The target was the HigA family addiction module antidote protein from Dyella telluris.

Target sequence: MRLTLAPPPAPPPVLLHPRLQIDTATRLRSPGVVLRDDFMRPNSVSANELARRSGIPAWHIRCVLVGAPIHAEEAWRLADALNTSALYWLLLQARYDLDQVMRSNSRGVRGVE

Starting minibinder sequence: MSFVEWVLEKYGGNKKVKVEIIEDPYKDANMVSVEKKEKDGKESRTLYAMEYKGKYAVFIEEGDEEEEEYLDNRDELLEEIEEFVKELE

Structure prediction before any mutation:
């Protein structure tokens, strides 16, 4: 009996985890938007305060807030400061990047809507 | 000309503000600060303006308070800077 050799735990790339779902009808939030709206604003944390807590320079936090990417160093420091995993931030960035690519390809960027 | 160069050219000689270009070592974003000192010992107000791949934002800081606004284009960014400078006079 070897059911585990049956191939497919069929990949729902649609991401069984609710936090990682991609909504092709609505744009995913960038990691900067998530950082702002889910962590900083609810706790009244400014960019300067987050910089102090995390060790990420304030200018870099503001760059992330305007849309610049989060890299592994920022993910690690944000995880420590905000009590998340570092992978949380990296997955948000990866999902957002993939969404941007999928939207570009799916909507026919050269095309007509 | 970049918005940073425009801000420096227009406001770099203004005696009521201090304009500084903020250098991004990763060269992802263009950033500038405009600082105005308040009279009567109040804390200064500083505007931070930045652009990344066509996305714009301003952050205005006074003491421990910070306001932010995300903008759709360069003209709105320049208008926010102009209002910030005029508001102080």
């Amino acid at each position: 009996m070897r059911l585990t050799l049956a191939p497919p735990p069929a990949p729902p790339p649609v991401l069984l985890h609710p936090r990682l779902q991609i909504d092709t009808a609505t744009r995913l939030r960038s990691p900067g938007v998530v950082l702002r709206d889910d962590f900083m604003r609810p706790n009244s944390v400014s960019a300067n305060e987050l910089a102090r807590r995390s060790g990420i320079p304030a200018w870099h936090i503001r760059c992330v807030l305007v849309g610049a990417p989060i890299h592994a160093e920022e993910a690690w420091r944000l995880a420590d400061a905000l009590n998340t995993s570092a992978l949380y931030w990296l997955l948000l960035q990866a999902r957002y990047d993939l969404d941007q690519v999928m939207r570009s390809n799916s909507r026919g960027v050269r095309g007509v809507e | 000309m970049s918005f940073v160069e425009w801000v420096l050219e227009k406001y770099g000689g203004n005696k009521k503000v201090k304009v500084e270009i903020i250098e991004d070592p990763y060269k992802d974003a263009n950033m500038v600060s405009v600082e105005k000192k308040e009279k009567d010992g109040k804390e200064s107000r500083t505007l931070y303006a930045m652009e990344y791949k066509g996305k714009y934002a301003v952050f205005i800081e006074e003491g421990d308070e910070e306001e932010e606004e995300y903008l759709d284009n360069r003209d709105e960014l320049l208008e926010e800077i102009e209002e910030f400078v005029k508001e102080l006079e």

Every structure and every change in binding described here came from a computer prediction, and none was measured.

The first variant swapped F to W at position 59, in the binder's fourth strand, where the phenylalanine rested against the target's R62 and L65. In silico it performed about as well as the starting design, which remained the running best. The tryptophan kept both contacts and also reached the target's V66. The binder's M50 picked up the target's C63, while its A57 lost V66. The larger ring seemed to fit, but may only have redistributed the packing.

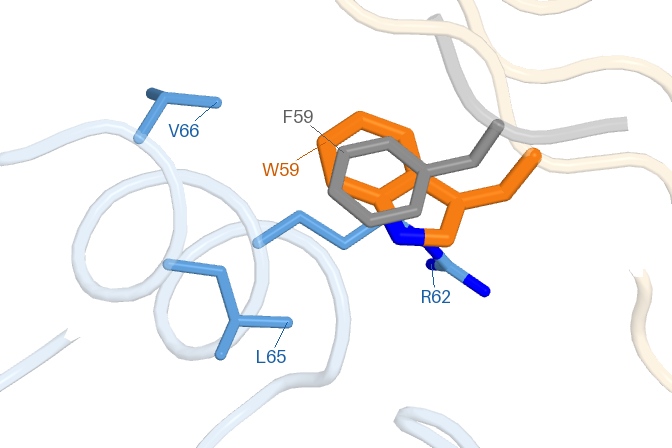
F to W at binder position 59, with the old side chain in gray, the new one in orange and the target's R62, L65 and V66 in blue. These views use one predicted model apiece and draw its polar contacts as dashes; some don't hold up in repeat predictions, and the text doesn't count them.

Next came M to V at position 50, in the third strand, where the methionine lay against the target's R62 and V66. This swap was predicted to stabilize the complex, and the variant became the running best. The valine gave up R62, kept V66 and gained C63, while the binder's F59 took over a contact with V66 from A57. Valine favors strands and has less flexibility to lose than methionine, which probably suited this small nonpolar patch.

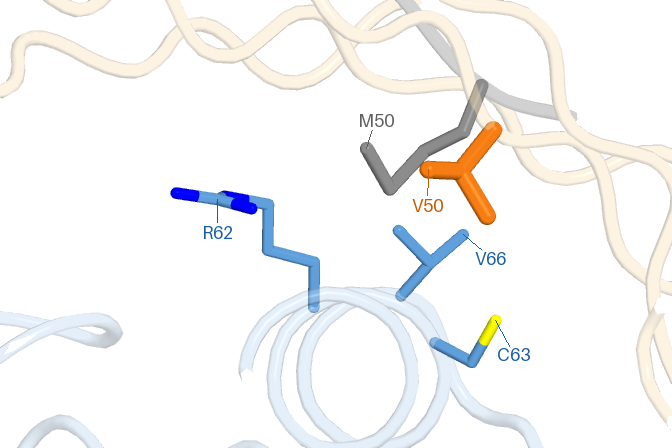
M to V at binder position 50, with the target's R62, C63 and V66.

With V50 in place, a variant tried A to N at position 57, a fourth-strand site that only grazed the target's V66. It underperformed the running best by a wide margin in silico and was dropped. The model could not place the binder reliably, so there were no new contacts to interpret. Plausibly, a larger, polar side chain had little room and no hydrogen-bonding partner beside that valine.

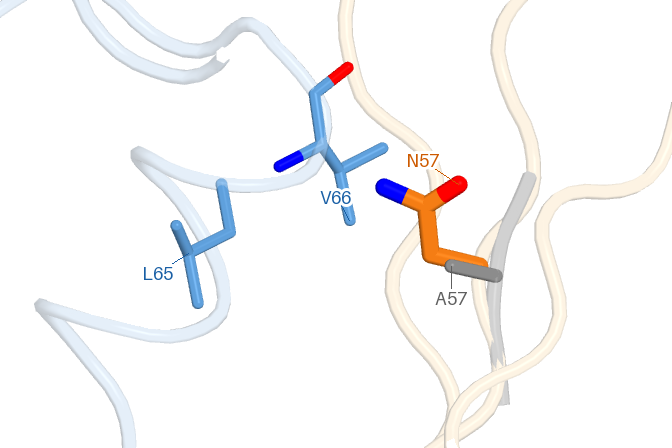
A to N at binder position 57, with the variant laid onto the earlier design's pose near the target's L65 and V66.

Two swaps then came together: I to M at position 22 and K to F at position 55. The isoleucine, in a loop, leaned on the target's W59, and the lysine, in the fourth strand, brushed the target's V66 and Y96. The pair was predicted to destabilize the complex and was not kept. M22 held no lasting contact with the target, and F55 only skimmed V66. Either lost contact could have mattered, and this variant alone could not separate them.

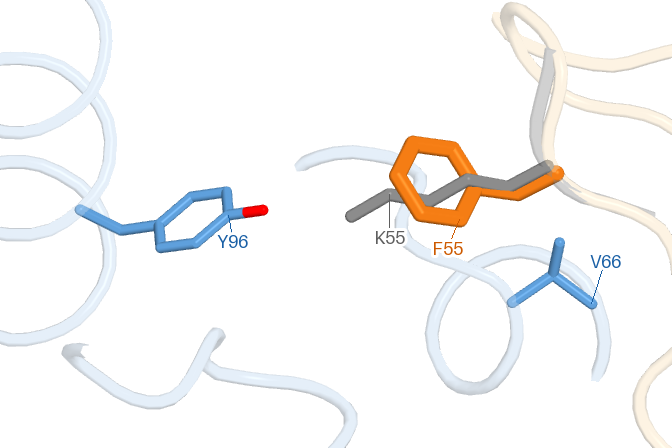
K to F at binder position 55, with the target's V66 and Y96.

Another variant combined Y to L at position 48 with E to K at position 66. The third-strand tyrosine lay against the target's R62. The fifth-strand glutamate formed a salt bridge with that same arginine and a hydrogen bond to the backbone of the target's A47. A large destabilization was predicted, leaving the running best unchanged. No trustworthy binding arrangement emerged. Both swaps altered partners of R62, one removing an aromatic ring and the other putting a positive charge beside a positive charge, so either could have been responsible.

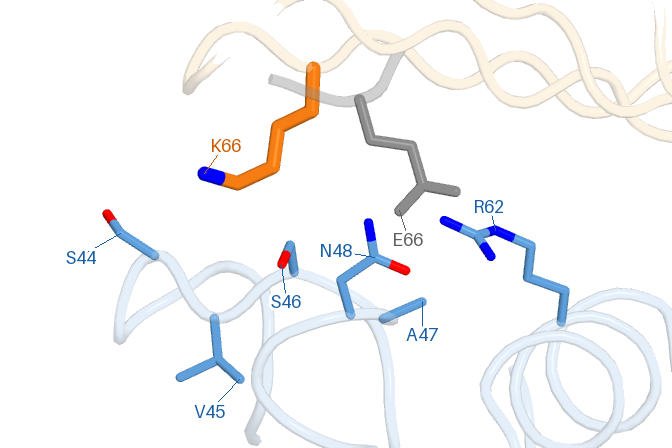
E to K at binder position 66, with the target's S44, V45, S46, A47, N48 and R62.

The following variant carried D to S at position 24 and A to L at position 57. The loop aspartate sat against the target's W59, and the alanine lightly touched the target's V66. In silico this combination badly underperformed, and it was set aside. S24 left W59 and only brushed the target's C63, while L57 pressed against the target's L65 and V66, and the binder's F59 lost V66. The binder's Y26 gained a hydrogen bond to the target's H60 and contacts with C63 and A68, so added contacts were no guarantee of improvement. Together with the asparagine result, this suggested that position 57 had little spare room, although the serine may have shared the blame.

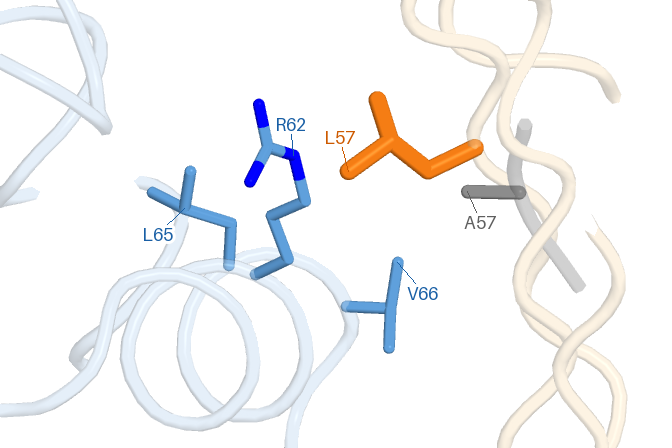
A to L at binder position 57, with the target's R62, L65 and V66.

K to F at position 55 was then tried alone, again replacing the lysine that brushed the target's V66 and Y96. The variant underperformed in silico and was discarded. The phenylalanine retained only a glancing contact with V66. A flexible, polar side chain probably suited this site better, since lysine could hydrogen-bond to Y96, as it had in the starting design. This swap was enough to cause a loss without help from position 22, whose importance remained uncertain.

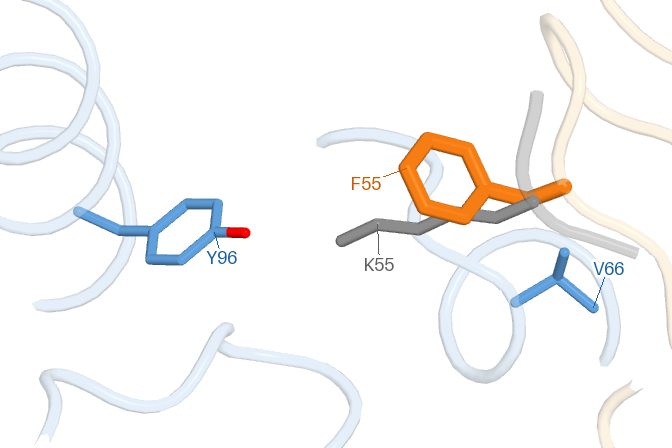
K to F as the sole swap, at binder position 55, with the target's V66 and Y96.

In the second strand, M to W at position 31 replaced a methionine that touched the target's W59 and C63. The swap was predicted to destabilize the complex severely and was not carried forward. The tryptophan kept both contacts and added the target's R62. Elsewhere, the binder's A57 settled against the target's V66 and its Y70 against L65, while its F59 lost V66. These contacts did not explain so large a loss, though the bulky, rigid ring may have strained a space that methionine could adapt to.

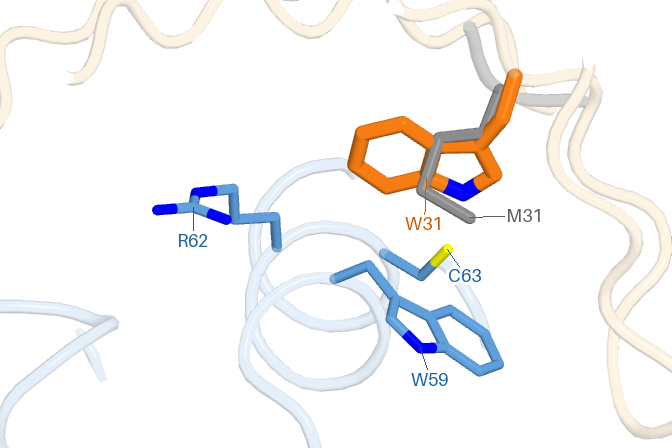
M to W at binder position 31, with the target's W59, R62 and C63.

Two loop neighbors then traded places, through D to P at position 24 and P to D at position 25. Both original residues rested on the target's W59. This variant outperformed the running best in silico and replaced it. Both new residues still touched W59, and P24 also reached the target's C63, which the binder's M31 released. The binder's Y26 gained contacts with W59 and C63 and a hydrogen bond to the target's H60. Proline restricts the backbone and stacks well on aromatic rings, so moving it may have shaped the loop to seat Y26 better. Neither swap was tested alone.

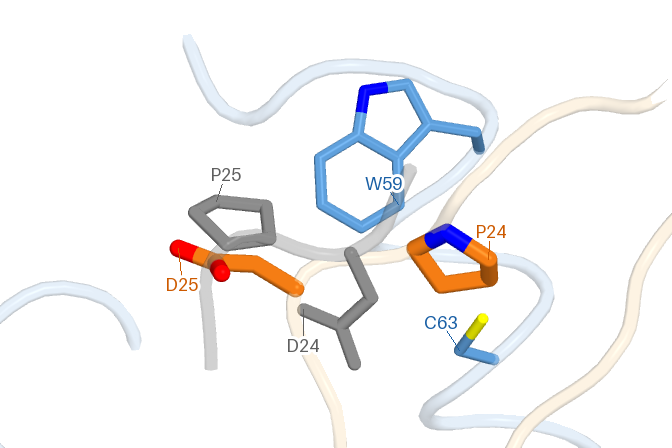
D to P at binder position 24 and P to D at position 25, with the target's W59 and C63.

On that new background came Y to D at position 26. This loop tyrosine touched the target's W59, H60, C63, A68 and P69, and hydrogen-bonded to H60 and the backbone of P69. The model predicted a less stable complex, so the tyrosine stayed. Aspartate made only faint contact with A68 and P69. The binder's V50 also lost the target's C63, while its Y52 gained V66. A short, charged side chain evidently could neither cover the same surface nor reproduce the hydrogen bonds.

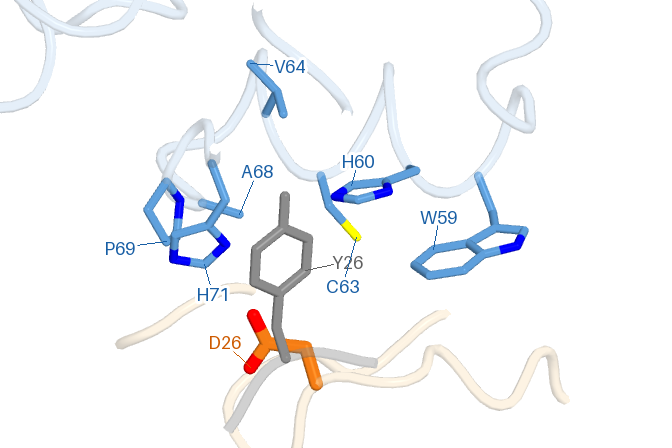
Y to D at binder position 26, with the target's W59, H60, C63, V64, A68, P69 and H71.

Y to F at position 26 was next paired with Y to N at position 52. The first tyrosine made the contacts just described, and the second, in the third strand, covered the target's G67, A68 and P69. The variant fell far short of the running best in silico and was rejected. F26 kept all five packing partners but, lacking a hydroxyl, lost both hydrogen bonds. N52 left the target's loop to touch V66 and hydrogen-bond to its backbone, and the binder's Y70 also reached V66. The missing hydroxyl, the uncovered loop or both could have accounted for the loss.

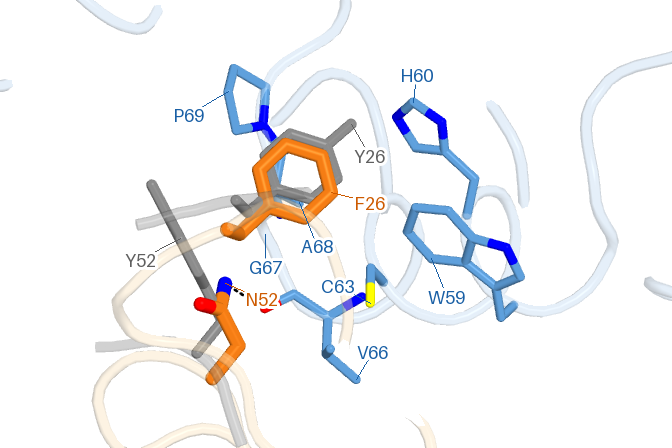
Y to F at binder position 26 and Y to N at position 52, with the target's W59, H60, C63, V66, G67, A68 and P69.

A further variant joined Y to F at position 26 with E to L at position 61. Alongside the tyrosine's packing and hydrogen bonds, this involved a fourth-strand glutamate that hydrogen-bonded to the target's N48 and formed a salt bridge with R62. The predicted result was a sharply destabilized complex, and neither swap was kept. F26 again preserved the packing without the hydrogen bonds, and L61 scarcely reached N48 and R62. Two large losses now shared the missing hydroxyl, which cast suspicion on it without isolating it. A greasy leucine may also have been a poor neighbor for two polar residues.

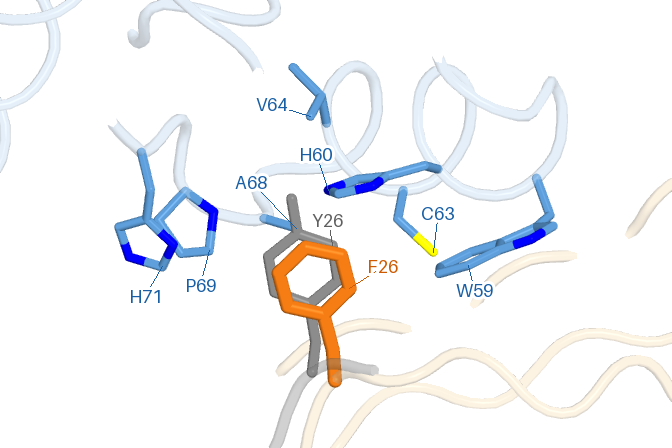
Y to F at binder position 26, with the target's W59, H60, C63, V64, A68, P69 and H71.

Then came Y to M at position 52 together with K to W at position 55. The tyrosine covered the target's G67, A68 and P69, and the lysine hydrogen-bonded to the target's Y96. This pair underperformed heavily in silico and was dropped. The prediction yielded no dependable placement of the binder. The result fitted the earlier hints that position 52 favored a flat ring and position 55 did not, but could not apportion the loss.

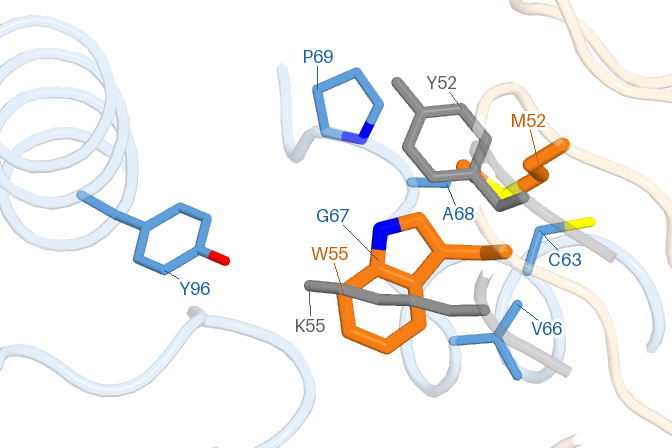
Y to M at binder position 52 and K to W at position 55, with the target's C63, V66, G67, A68, P69 and Y96.

The next variant made E to S at position 61 and L to F at position 77. The glutamate engaged the target's N48 and R62, whereas the leucine, in the binder's second helix, had no persistent contact with the target. Together the swaps were predicted to stabilize the complex, making this the running best. S61 only grazed N48 and R62, and F77 stayed clear of the target, but the binder's D64 formed a new salt bridge with the target's R52. The glutamate's bonds were therefore dispensable here, and their loss alone was unlikely to explain the leucine variant's result. A small polar serine may have let the nearby loop adjust, or F77 may have improved the binder's own packing.

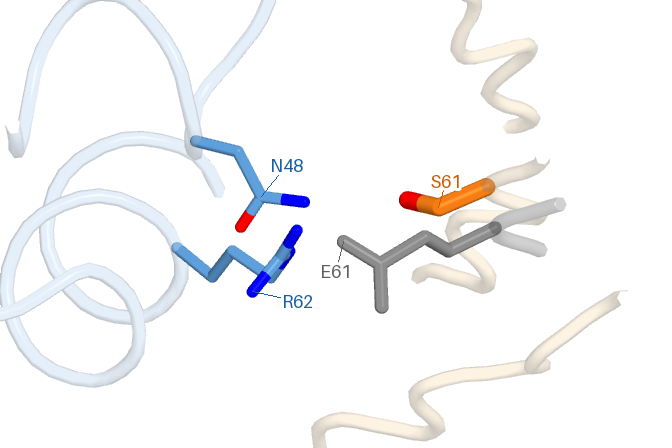
E to S at binder position 61, with the target's N48 and R62.

With both swaps retained, E to I at position 69 replaced a fifth-strand residue that did not consistently touch the target. Predicted stability was essentially unchanged, and the running best stood. The isoleucine made no lasting contact either. Side chains alternate between the faces of a strand, so this one probably pointed away from the interface used by the binder's E68 and Y70.

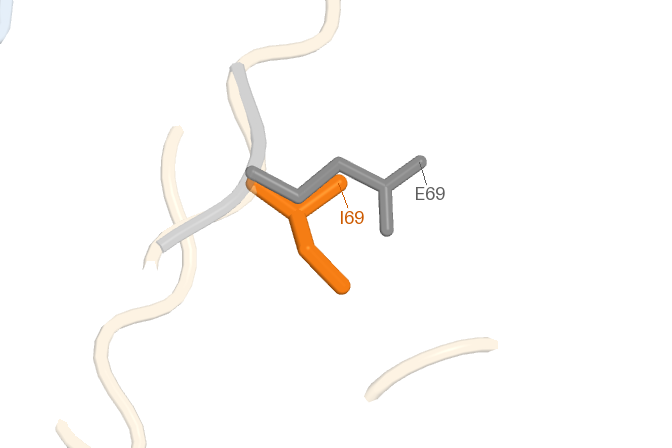
E to I at binder position 69, with no target residue close enough to be drawn.

E to I at position 69 was also tried with K to E at position 42, in a loop. Neither original residue had a regular partner on the target. The variant roughly matched the running best in silico and was not adopted. Both new residues stayed off the target, although the binder's E68 gained a contact with the target's R36. The charge reversal was probably too far from the interface to matter.

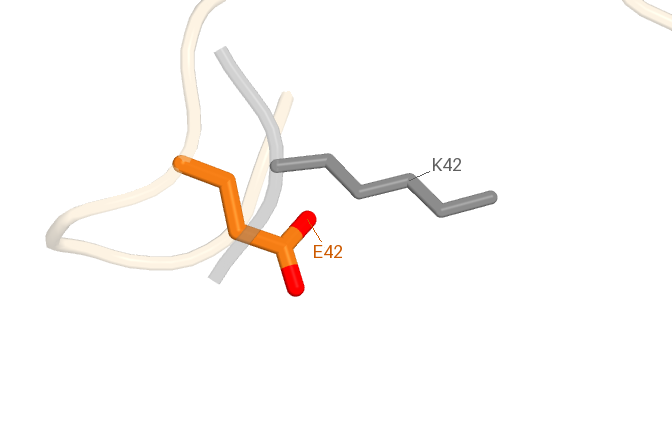
K to E at binder position 42, with the old binder laid onto the new pose and no target residue close enough to be drawn.

The best design overall carried five swaps: M to V at position 50, D to P at position 24, P to D at position 25, E to S at position 61 and L to F at position 77. It far outperformed the starting design in silico, and its interface was predicted with confidence.

Final minibinder sequence: MSFVEWVLEKYGGNKKVKVEIIEPDYKDANMVSVEKKEKDGKESRTLYAVEYKGKYAVFISEGDEEEEEYLDNRDEFLEEIEEFVKELE

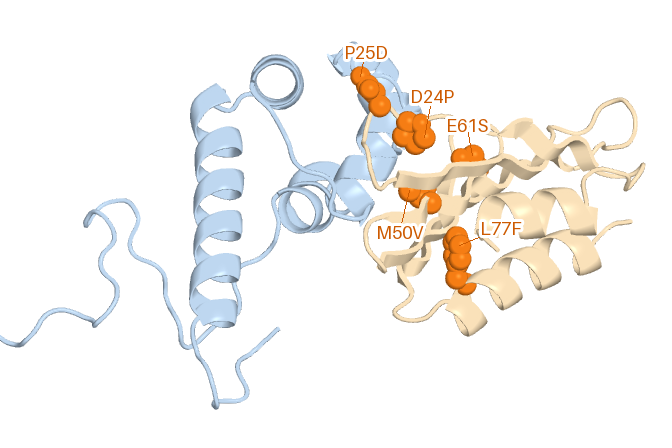
The whole final complex, with the target in pale blue, the binder in pale orange and the side chains that differ from the start as orange spheres.

Taken together, the predictions favored a binder that covered the target's W59 and its C63, L65 and V66 patch with closely fitting nonpolar side chains. The binder's I22, P24 and M31 met W59, while compact V50 and A57 and aromatic F59 covered the patch. Tyrosine was favored at position 26, where it offered both a broad ring and hydrogen bonds to the target's H60 and P69 backbone, and at position 52, over the target's G67 to P69 loop. The binder's Y48 and Y70 lay against the target's R62 and R36, respectively. Acidic residues at binder positions 64, 66 and 68 paired with the target's R52, R62 and R41, although only position 66 was varied, and never alone. Lysine was preferred at position 55, and a small polar residue was compatible with position 61.

The predictions argued against extra bulk at binder positions 31 and 57, aromatic rings at position 55 and aspartate at position 26. With less certainty, because the swaps came in pairs, they also disfavored removing the hydroxyl at position 26, losing the rings at positions 48 and 52, or placing a positive charge at position 66. Throughout, the shape and chemistry of a side chain were a better guide to predicted binding than how many residues it touched.